Designing a minibinder against DNA gyrase inhibitor

The starting design is a three-helix minibinder of 74 residues, modelled with its first helix lying against the target, DNA gyrase inhibitor. All structures and binding effects described here are computed predictions, not measurements.

Target sequence: MALLIVERPAKKLVSYRVVGPYQESIHSGFQQLMKWAARHHQPQNEWLTWFHDNPDTTPAEALRADPSVCVADNFILDDAEGLTLQTLPGGTYAAYHTTITDGNFEKAWREFYSQLLASTSYRPDGKACFEHYLSDGSKNGIWEVVFYQSVEKIPAIR

Starting binder: MRRRGTLEDFDRDDMASLIMSVYRFVEGDPSDEELEARLRRIADRYLEERGFTPEEREELWRRLLRRFRAYLRR

Modelled complex:
Amino acid sequence: MALLIVERPAKKLVSYRVVGPYQESIHSGFQQLMKWAARHHQPQNEWLTWFHDNPDTTPAEALRADPSVCVADNFILDDAEGLTLQTLPGGTYAAYHTTITDGNFEKAWREFYSQLLASTSYRPDGKACFEHYLSDGSKNGIWEVVFYQSVEKIPAIR
Amino acid sequence: MRRRGTLEDFDRDDMASLIMSVYRFVEGDPSDEELEARLRRIADRYLEERGFTPEEREELWRRLLRRFRAYLRR
């Protein structure tokens, strides 16, 4: 409910890179990733989207994101189907747990950043920004999610 | 083009979101001057897309910049 500061370990990801307007591209990427995961019986339960471009400054047709599933640290990906293996950085994150019922992820992100801006101790450091899905709202429209933004402690003197 | 109507439609959550977006994907250690320039570009796009007039955009920019400079000095 409220913003929390947490430490996360680095996570190995299998990702399907997408490019284009996020509302369309991310869904398409998860469909490809889910087909792969079903064929490979992945037991991982952390599904996320890692965002790489700022919608406020990047044209929608150029927006990059990585629909992803966490895998074991020693996982070996055989090259197939446009998937890649990468590492989500570990470190300090601001975490915002929320439930979205109106499909308005953008409003929820604004609420998260409003709380983070009010923090006197932490600010974003640009390493990673992602949303972790605790439920699959594609059928019922109810998304339980955690927003994550990597942060650094604000120096005492700037 | 969708117009937001009045200046009070641009609230504190909108300002917070724009300020935080300066840092969301930052690489390296940009100067305060570079951070202000990024904020200006983000704000111009955000406000223009929402149909604010040039006069409204300058007023909102002044408010946003004041808050951002206060944030930089924390």
């Amino acid at each position: 409910m409220a913003l929390l500061i947490v430490e996360r370990p680095a996570k190995k990801l299998v990702s399907y890179r997408v490019v284009g307007p996020y509302q369309e591209s991310i869904h398409s990427g998860f469909q490809q990733l889910m087909k792969w995961a079903a064929r490979h019986h992945q037991p991982q339960n952390e599904w996320l989207t890692w965002f790489h471009d700022n919608p406020d400054t990047t044209p929608a047709e150029a927006l990059r994101a990585d629909p992803s599933v966490c895998v074991a640290d020693n996982f070996i990906l055989d090259d197939a189907e446009g998937l890649t293996l990468q590492t989500l950085p570990g470190g300090t994150y601001a975490a915002y747990h929320t439930t979205i019922t109106d499909g308005n992820f953008e409003k929820a992100w604004r609420e998260f950043y409003s709380q983070l801006l009010a923090s006197t101790s932490y600010r974003p450091d640009g390493k990673a920004c992602f949303e972790h899905y605790l439920s699959d709202g594609s059928k019922n429209g109810i998304w339980e999610v955690v927003f994550y933004q990597s942060v650094e402690k604000i120096p005492a003197i700037r | 083009m969708r117009r937001r109507g009045t200046l009070e439609d641009f609230d504190r959550d909108d300002m917070a979101s724009l300020i935080m977006s300066v840092y969301r994907f930052v690489e390296g250690d940009p100067s305060d001057e570079e951070l202000e320039a990024r904020l200006r570009r983000i704000a111009d796009r955000y406000l223009e897309e929402r149909g604010f007039t040039p006069e409204e955009r300058e007023e909102l920019w002044r408010r946003l910049l004041r808050r951002f400079r206060a944030y930089l000095r924390r």

Along binder helix 1, Ala16, Ile19 and Met20 gather around target Leu117, Tyr23 rests on target Pro124, and Arg24 hydrogen-bonds to target Tyr113. Just past the helix, binder Phe25 lies against the target stretch from Phe51 to Asn54. Helix 2 meets the target loop around Asp56, while helix 3 brings Tyr71 to target Leu117. Each round makes substitutions in the best design so far, the incumbent.

1. With D13F, F25Y, I42H and R50W, predicted binding deteriorates relative to the starting design, which stays. The substitutions remove a hydrogen bond to target Ser114 and a salt bridge to target Glu106, and alter side chains facing the target's Phe51 to Thr57 stretch. The variant cannot be placed reliably, so its new contacts are unknown.

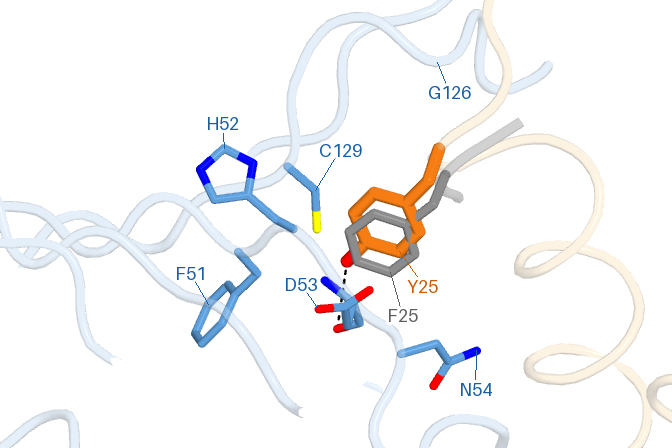
F25Y near target Phe51, His52, Asp53 and Asn54, with the old side chain gray, the new one orange and target residues blue. Each close-up shows one of several predicted models, with close polar atoms joined by dashes; a bond that most other predictions lack is treated as absent in the text.

2. The sequence containing D14K, A16L, I42L and R74S is predicted to bind far more loosely and is dropped. In the incumbent, Asp14 pairs with target Arg110, and Arg74 hydrogen-bonds to the target backbone at Leu117 and Ser119. Lysine might repel Arg110, and leucine might crowd the space at binder position 16, but there is no trustworthy structure to check.

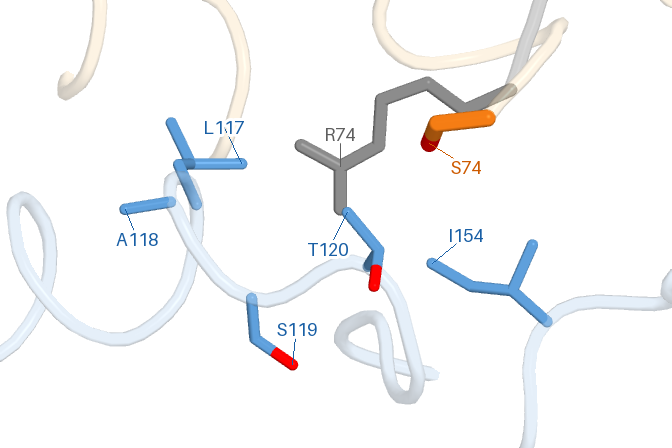
R74S with target Leu117, Ser119 and Thr120.

3. The complex with the binder bearing S17Y is likely far tighter, and this design becomes the incumbent. The serine, on helix 1, contacts only target Arg110. Tyrosine keeps that contact, reaches target Tyr113 and Asp56, and hydrogen-bonds to the aspartate. Nearby, binder Ser21 loses a backbone hydrogen bond to target Asn54. The gain belongs to this one substitution, probably because the ring fills space that serine leaves empty.

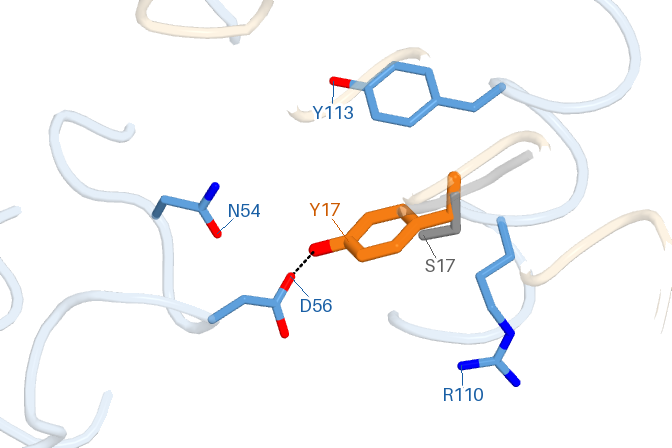
S17Y among target Asp56, Arg110 and Tyr113.

4. For D13T, Y17S and R24V, modelled binding deteriorates sharply, and the incumbent stands. Binder position 17 falls back to touching only target Arg110, and Thr13 lacks the hydrogen bond to target Ser114. Val24 still lies against target Tyr113 but cannot hydrogen-bond to it. Undoing the tyrosine could explain much of the loss by itself.

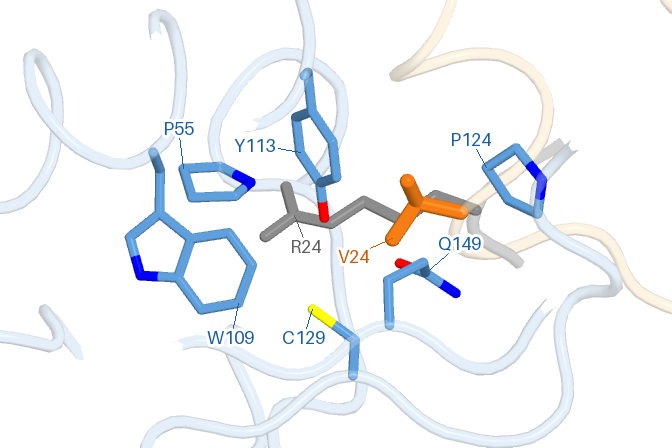
R24V with target Tyr113, Pro124, Cys129 and Gln149.

5. The sequence containing M15K, Y17A and T53S is expected to bind much more loosely and is set aside. Binder positions 15 and 53 have no lasting target contact before or after. Ala17 retains target Arg110 but cannot reach Asp56 or Tyr113, which again points to the missing ring.

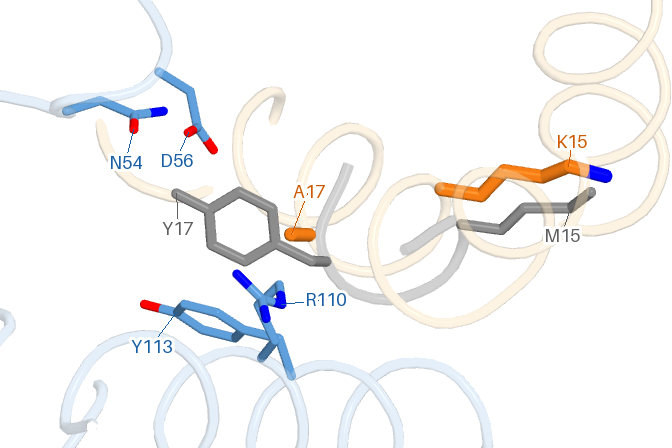
Y17A and M15K, with target Asp56, Arg110 and Tyr113.

6. The complex bearing A16N, S21H and V26N is likely looser, so the incumbent remains. Binder Asn16 keeps alanine's neighbours, and His21 adds hydrogen bonds to target Asn54 and Asp56, while Asn26 gives up valine's contact with target Asp125. The new bonds may not repay the cost of stripping water from polar groups.

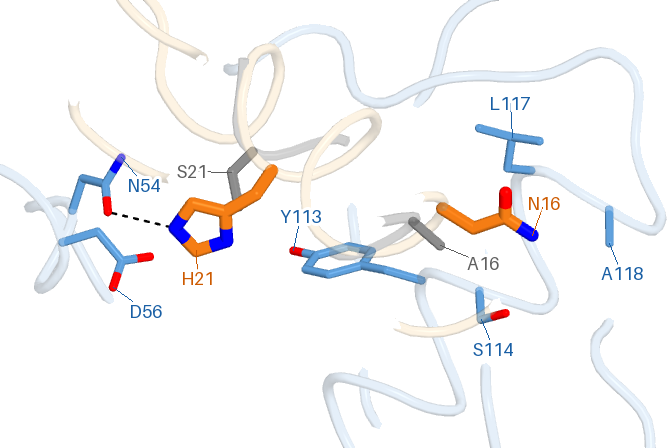
A16N and S21H with target Asn54, Asp56, Ser114 and Leu117.

7. With Y23F, Y46H and R74D, predicted binding weakens, and none is kept. Binder Phe23 preserves tyrosine's contacts with target Arg123 and Pro124 and its main-chain hydrogen bond to target Gly126. Binder positions 46 and 74 only graze the target in either form. The contacts do not explain this loss.

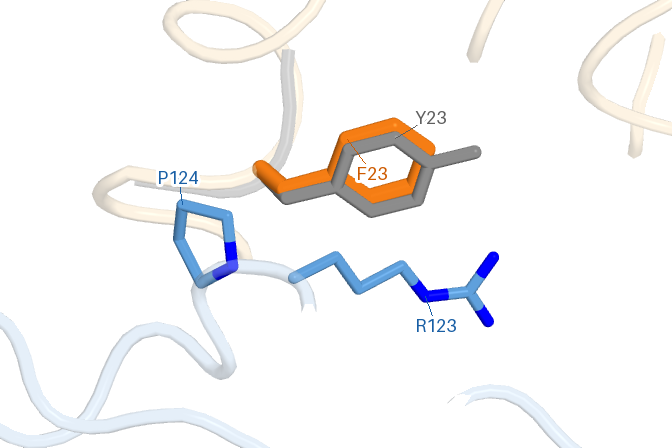
Y23F beside target Arg123 and Pro124.

8. The sequence containing D32L is computed to bind about as tightly as the incumbent and is not adopted. Leucine removes a salt bridge between binder helix 2 and Arg158, the target's last residue. That pairing seems to be worth little, as is common for exposed charges at a chain end.

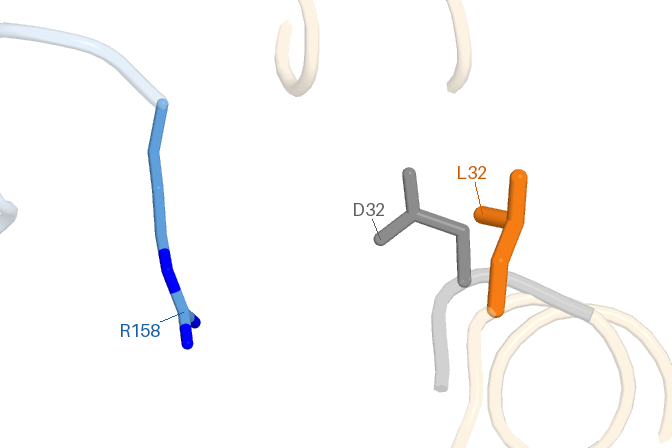
D32L and target Arg158.

9. The complex bearing F25V and R74I is likely far looser, and both are discarded. Binder Val25 still touches target His52 and Asp53 but loses Phe51, Asn54 and Cys129. Ile74 settles against target Ile157, which arginine only brushes. The shrunken footprint at binder position 25 is the likelier cause.

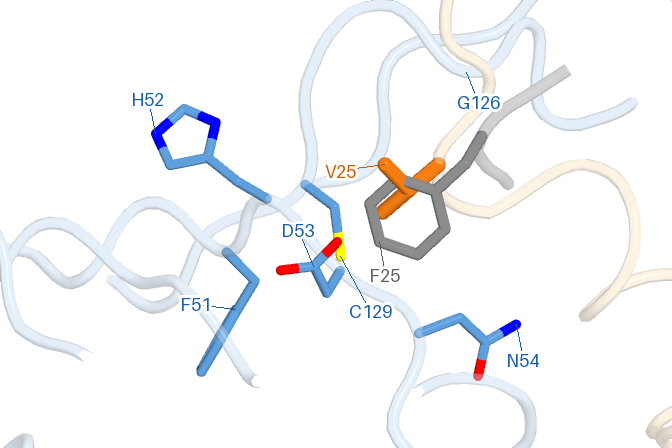
F25V with target Phe51, His52, Asp53, Asn54 and Cys129.

10. For D14N, V26I and R62E, predicted binding improves, and all three carry forward. Binder Asn14 skims target Arg110 just as aspartate does, Ile26 keeps valine's contact with target Asp125, and position 62 stays off the interface. Isoleucine may fit more snugly, or the charge change may help, but the contacts show no clear reason.

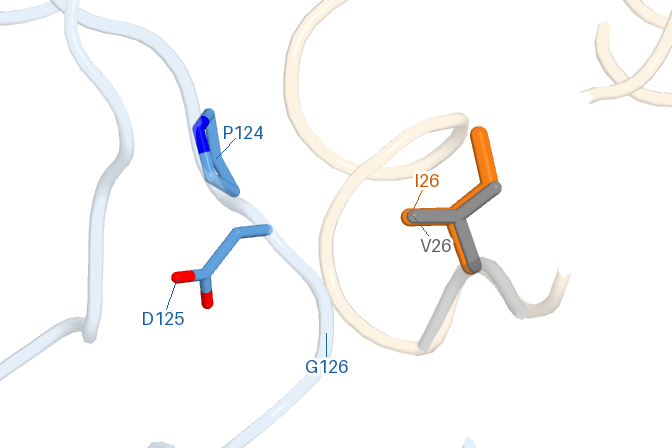
V26I beside target Pro124, Asp125 and Gly126.

11. The sequence containing D32T and L64V is predicted to bind more tightly and becomes the incumbent. Neither position holds a steady target contact, and the salt bridge to target Arg158 is already absent beforehand. Binder Asp13 trades its hydrogen bond to target Ser114 for a backbone one with target Arg110. The benefit is presumably indirect, perhaps through how the binder's helices settle together.

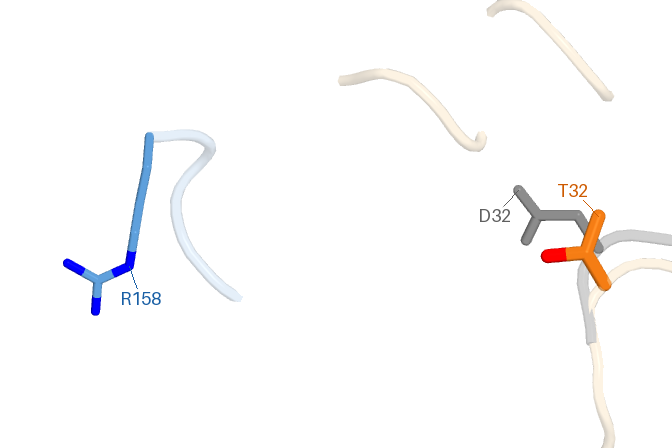
D32T and target Arg158.

12. The complex bearing D44M and F52L is likely no different in strength, so the incumbent stays. Neither binder position engages the target before or after. Binder Asp13 switches back to target Ser114, suggesting that its choice of partner matters little.

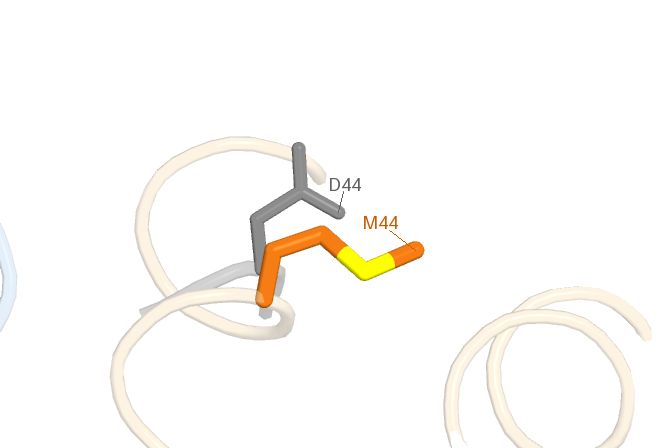
D44M, with no target residue near enough to draw.

13. With I19Y, Y23R, F25Y and R41A, computed binding deteriorates greatly, and the variant is dropped. In the incumbent, Ile19 and Arg41 make only glancing contact, whereas Tyr23 lies on target Arg123 and Pro124, and Phe25 on target Phe51 to Asn54. Disturbing those rings is a plausible cause, though no dependable binding geometry emerges to confirm it.

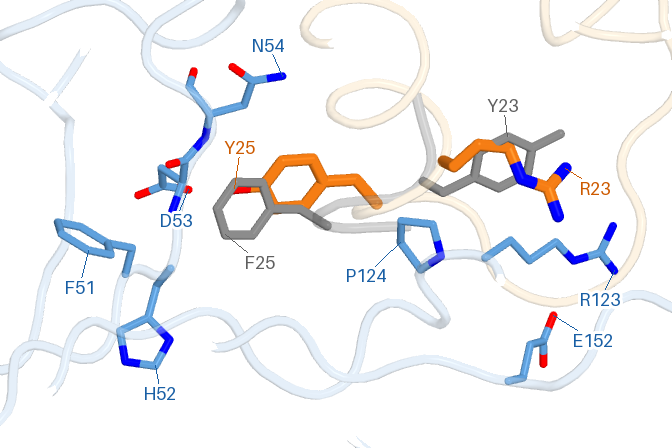
F25Y and Y23R with target Phe51 to Asn54, Arg123 and Pro124.

14. The sequence containing Y23F, F25H, R50H and Y71Q is expected to bind far more loosely and is not kept. The same two rings change, along with binder Tyr71, which lies against target Leu117 and Ile154. The binder's placement again becomes uncertain. Since Y23F keeps its contacts in round 7, suspicion falls more on the other substitutions, particularly the polar replacements at 25 and 71.

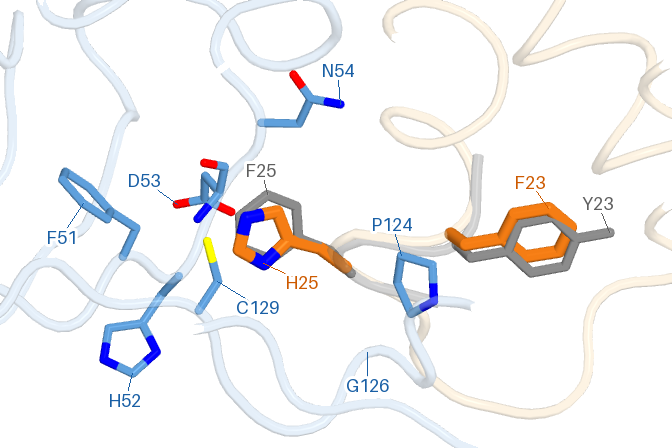
F25H and Y23F with target Phe51 to Asn54, Pro124 and Gly126.

15. The complex bearing W61Y and R73G is likely about as tight as before, leaving the incumbent in place. Both sites are on binder helix 3. Position 61 has no stable target contact with either ring, and Gly73 gives up only a faint touch on target Ile157, consistent with the neutral result.

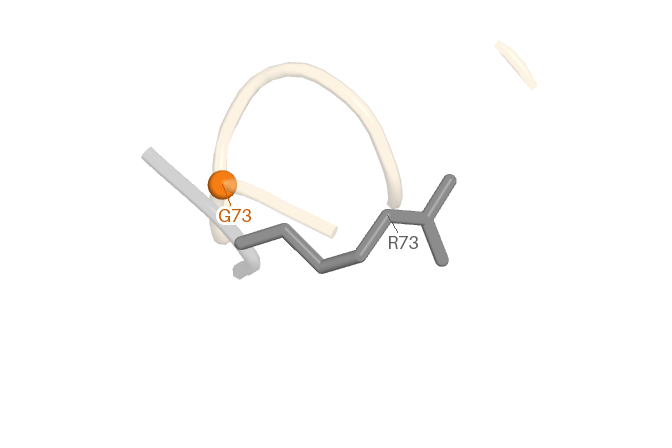
R73G, with no target residue close enough to show.

16. For Y23I alone, predicted binding falls steeply, and the tyrosine stays. Its ring lies on target Arg123 and Pro124 while its main chain hydrogen-bonds to that of target Gly126. With isoleucine, the binder has no reliable placement. This isolates position 23 as important, and a short, branched side chain probably cannot replace a flat ring against proline.

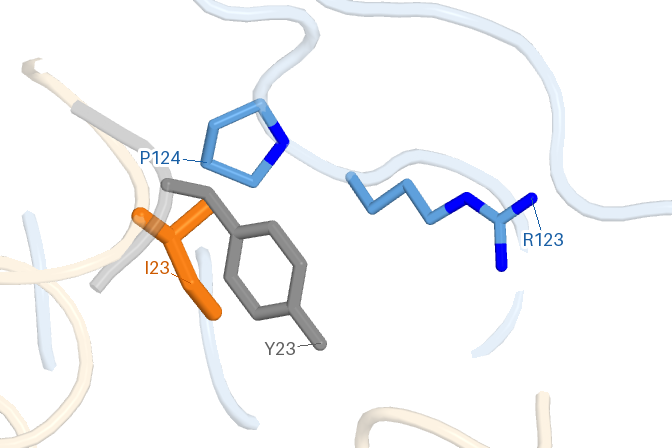
Y23I beside target Arg123 and Pro124.

17. The sequence containing R24K and Y46P is modelled as binding much more loosely and is discarded. Binder Lys24 stays against target Tyr113 and Cys129 but loses arginine's hydrogen bond to Tyr113. Pro46 scarcely reaches target Asp56 and may distort helix 2, where Arg45 loses its bond to the backbone of target Thr58. Either substitution could be responsible.

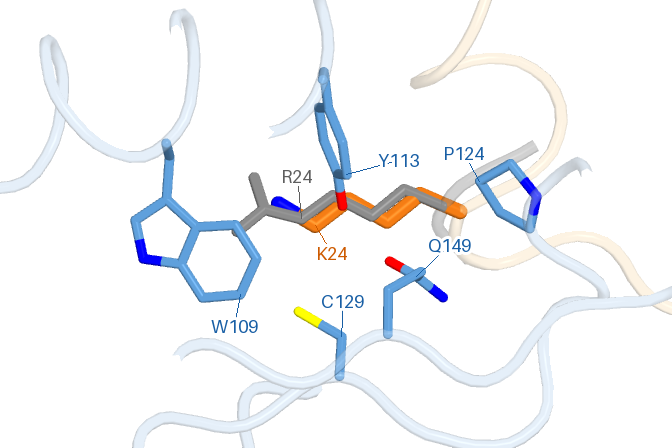
R24K with target Trp109, Tyr113 and Cys129.

18. The complex bearing I42M and Y46E is likely much looser, and the incumbent holds. Binder Met42 keeps target Thr57 and adds Asp56. Glu46 gains a salt bridge to target Arg110, but replaces a ring resting on Asp56 with a negative charge near target Asp56 and Glu106. Repulsion and lost packing plausibly outweigh the new pairing.

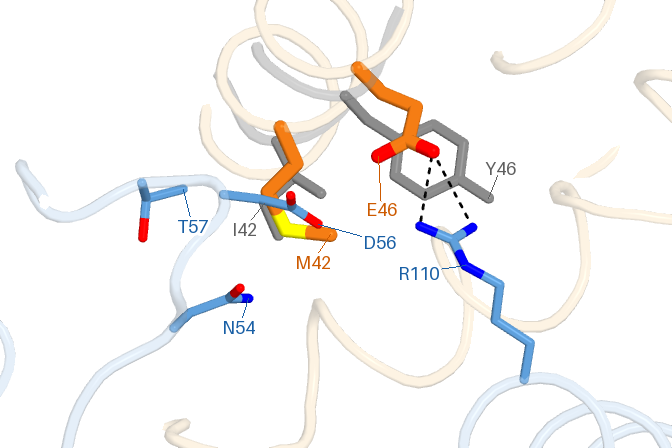
I42M and Y46E with target Asp56, Thr57 and Arg110.

19. With R3E, G5M, R12E and M15E, predicted binding improves, and all four are kept. None of the old residues holds the target, and of the new ones only Glu12 grazes it, at Ser114. Binder Asp13 and Asn14 now lean on target Arg110, while Tyr17 loses its hydrogen bond to target Asp56. The more negative binder may have better long-range electrostatics or less internal repulsion, but the contacts do not settle this.

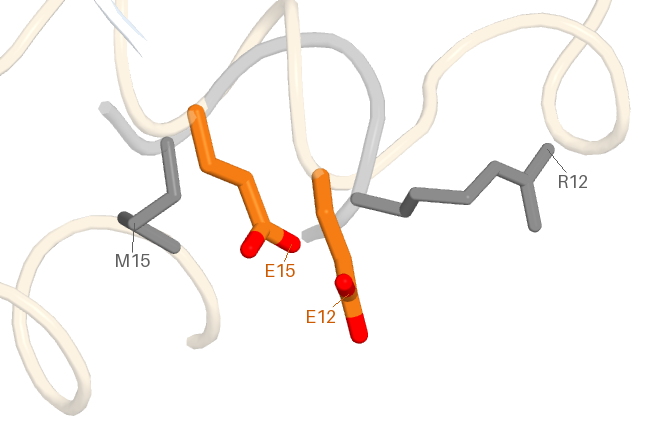
R12E and M15E, with no target residue near enough to draw.

The best design overall comes from round 19 and is predicted to bind far more tightly than the start. It carries R3E, G5M, R12E, D14N, M15E, S17Y, V26I, D32T, R62E and L64V.

Final binder: MRERMTLEDFDEDNEAYLIMSVYRFIEGDPSTEELEARLRRIADRYLEERGFTPEEREELWERVLRRFRAYLRR

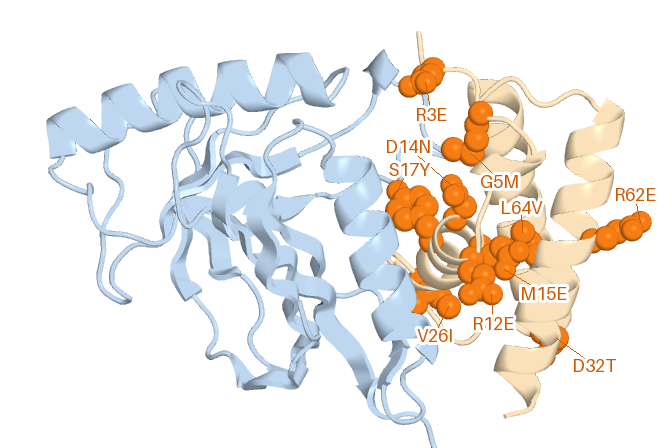
The final complex, with the target pale blue, the binder pale orange and side chains that differ from the start as orange spheres.

The predictions favor a binder whose first helix and following loop present aromatic side chains at 17, 23 and 25. Single substitutions support Tyr17, which ends up against target Trp109, Arg110 and Tyr113, and Tyr23, on target Arg123 and Pro124. Since the best design lacks Tyr17's hydrogen bond, its packing probably matters more. Phe25 against target Phe51 to Asn54 and Arg24 bonded to target Tyr113 also look preferred: every variant replacing either fares worse, though always with other substitutions present.

Around these, the favored design keeps binder Ala16, Ile19, Met20 and Tyr71 as a largely nonpolar cover for target Leu117, and binder Ile42, Arg45 and Tyr46 along the target's Asp56 loop. The predictions argue against shrinking the interface rings, making position 25 more polar, or putting proline or an acid at 46. Extra hydrogen bonds and salt bridges do not reliably improve predicted binding, whereas some grouped substitutions at or beyond the edge of the interface do, for reasons the contacts leave open.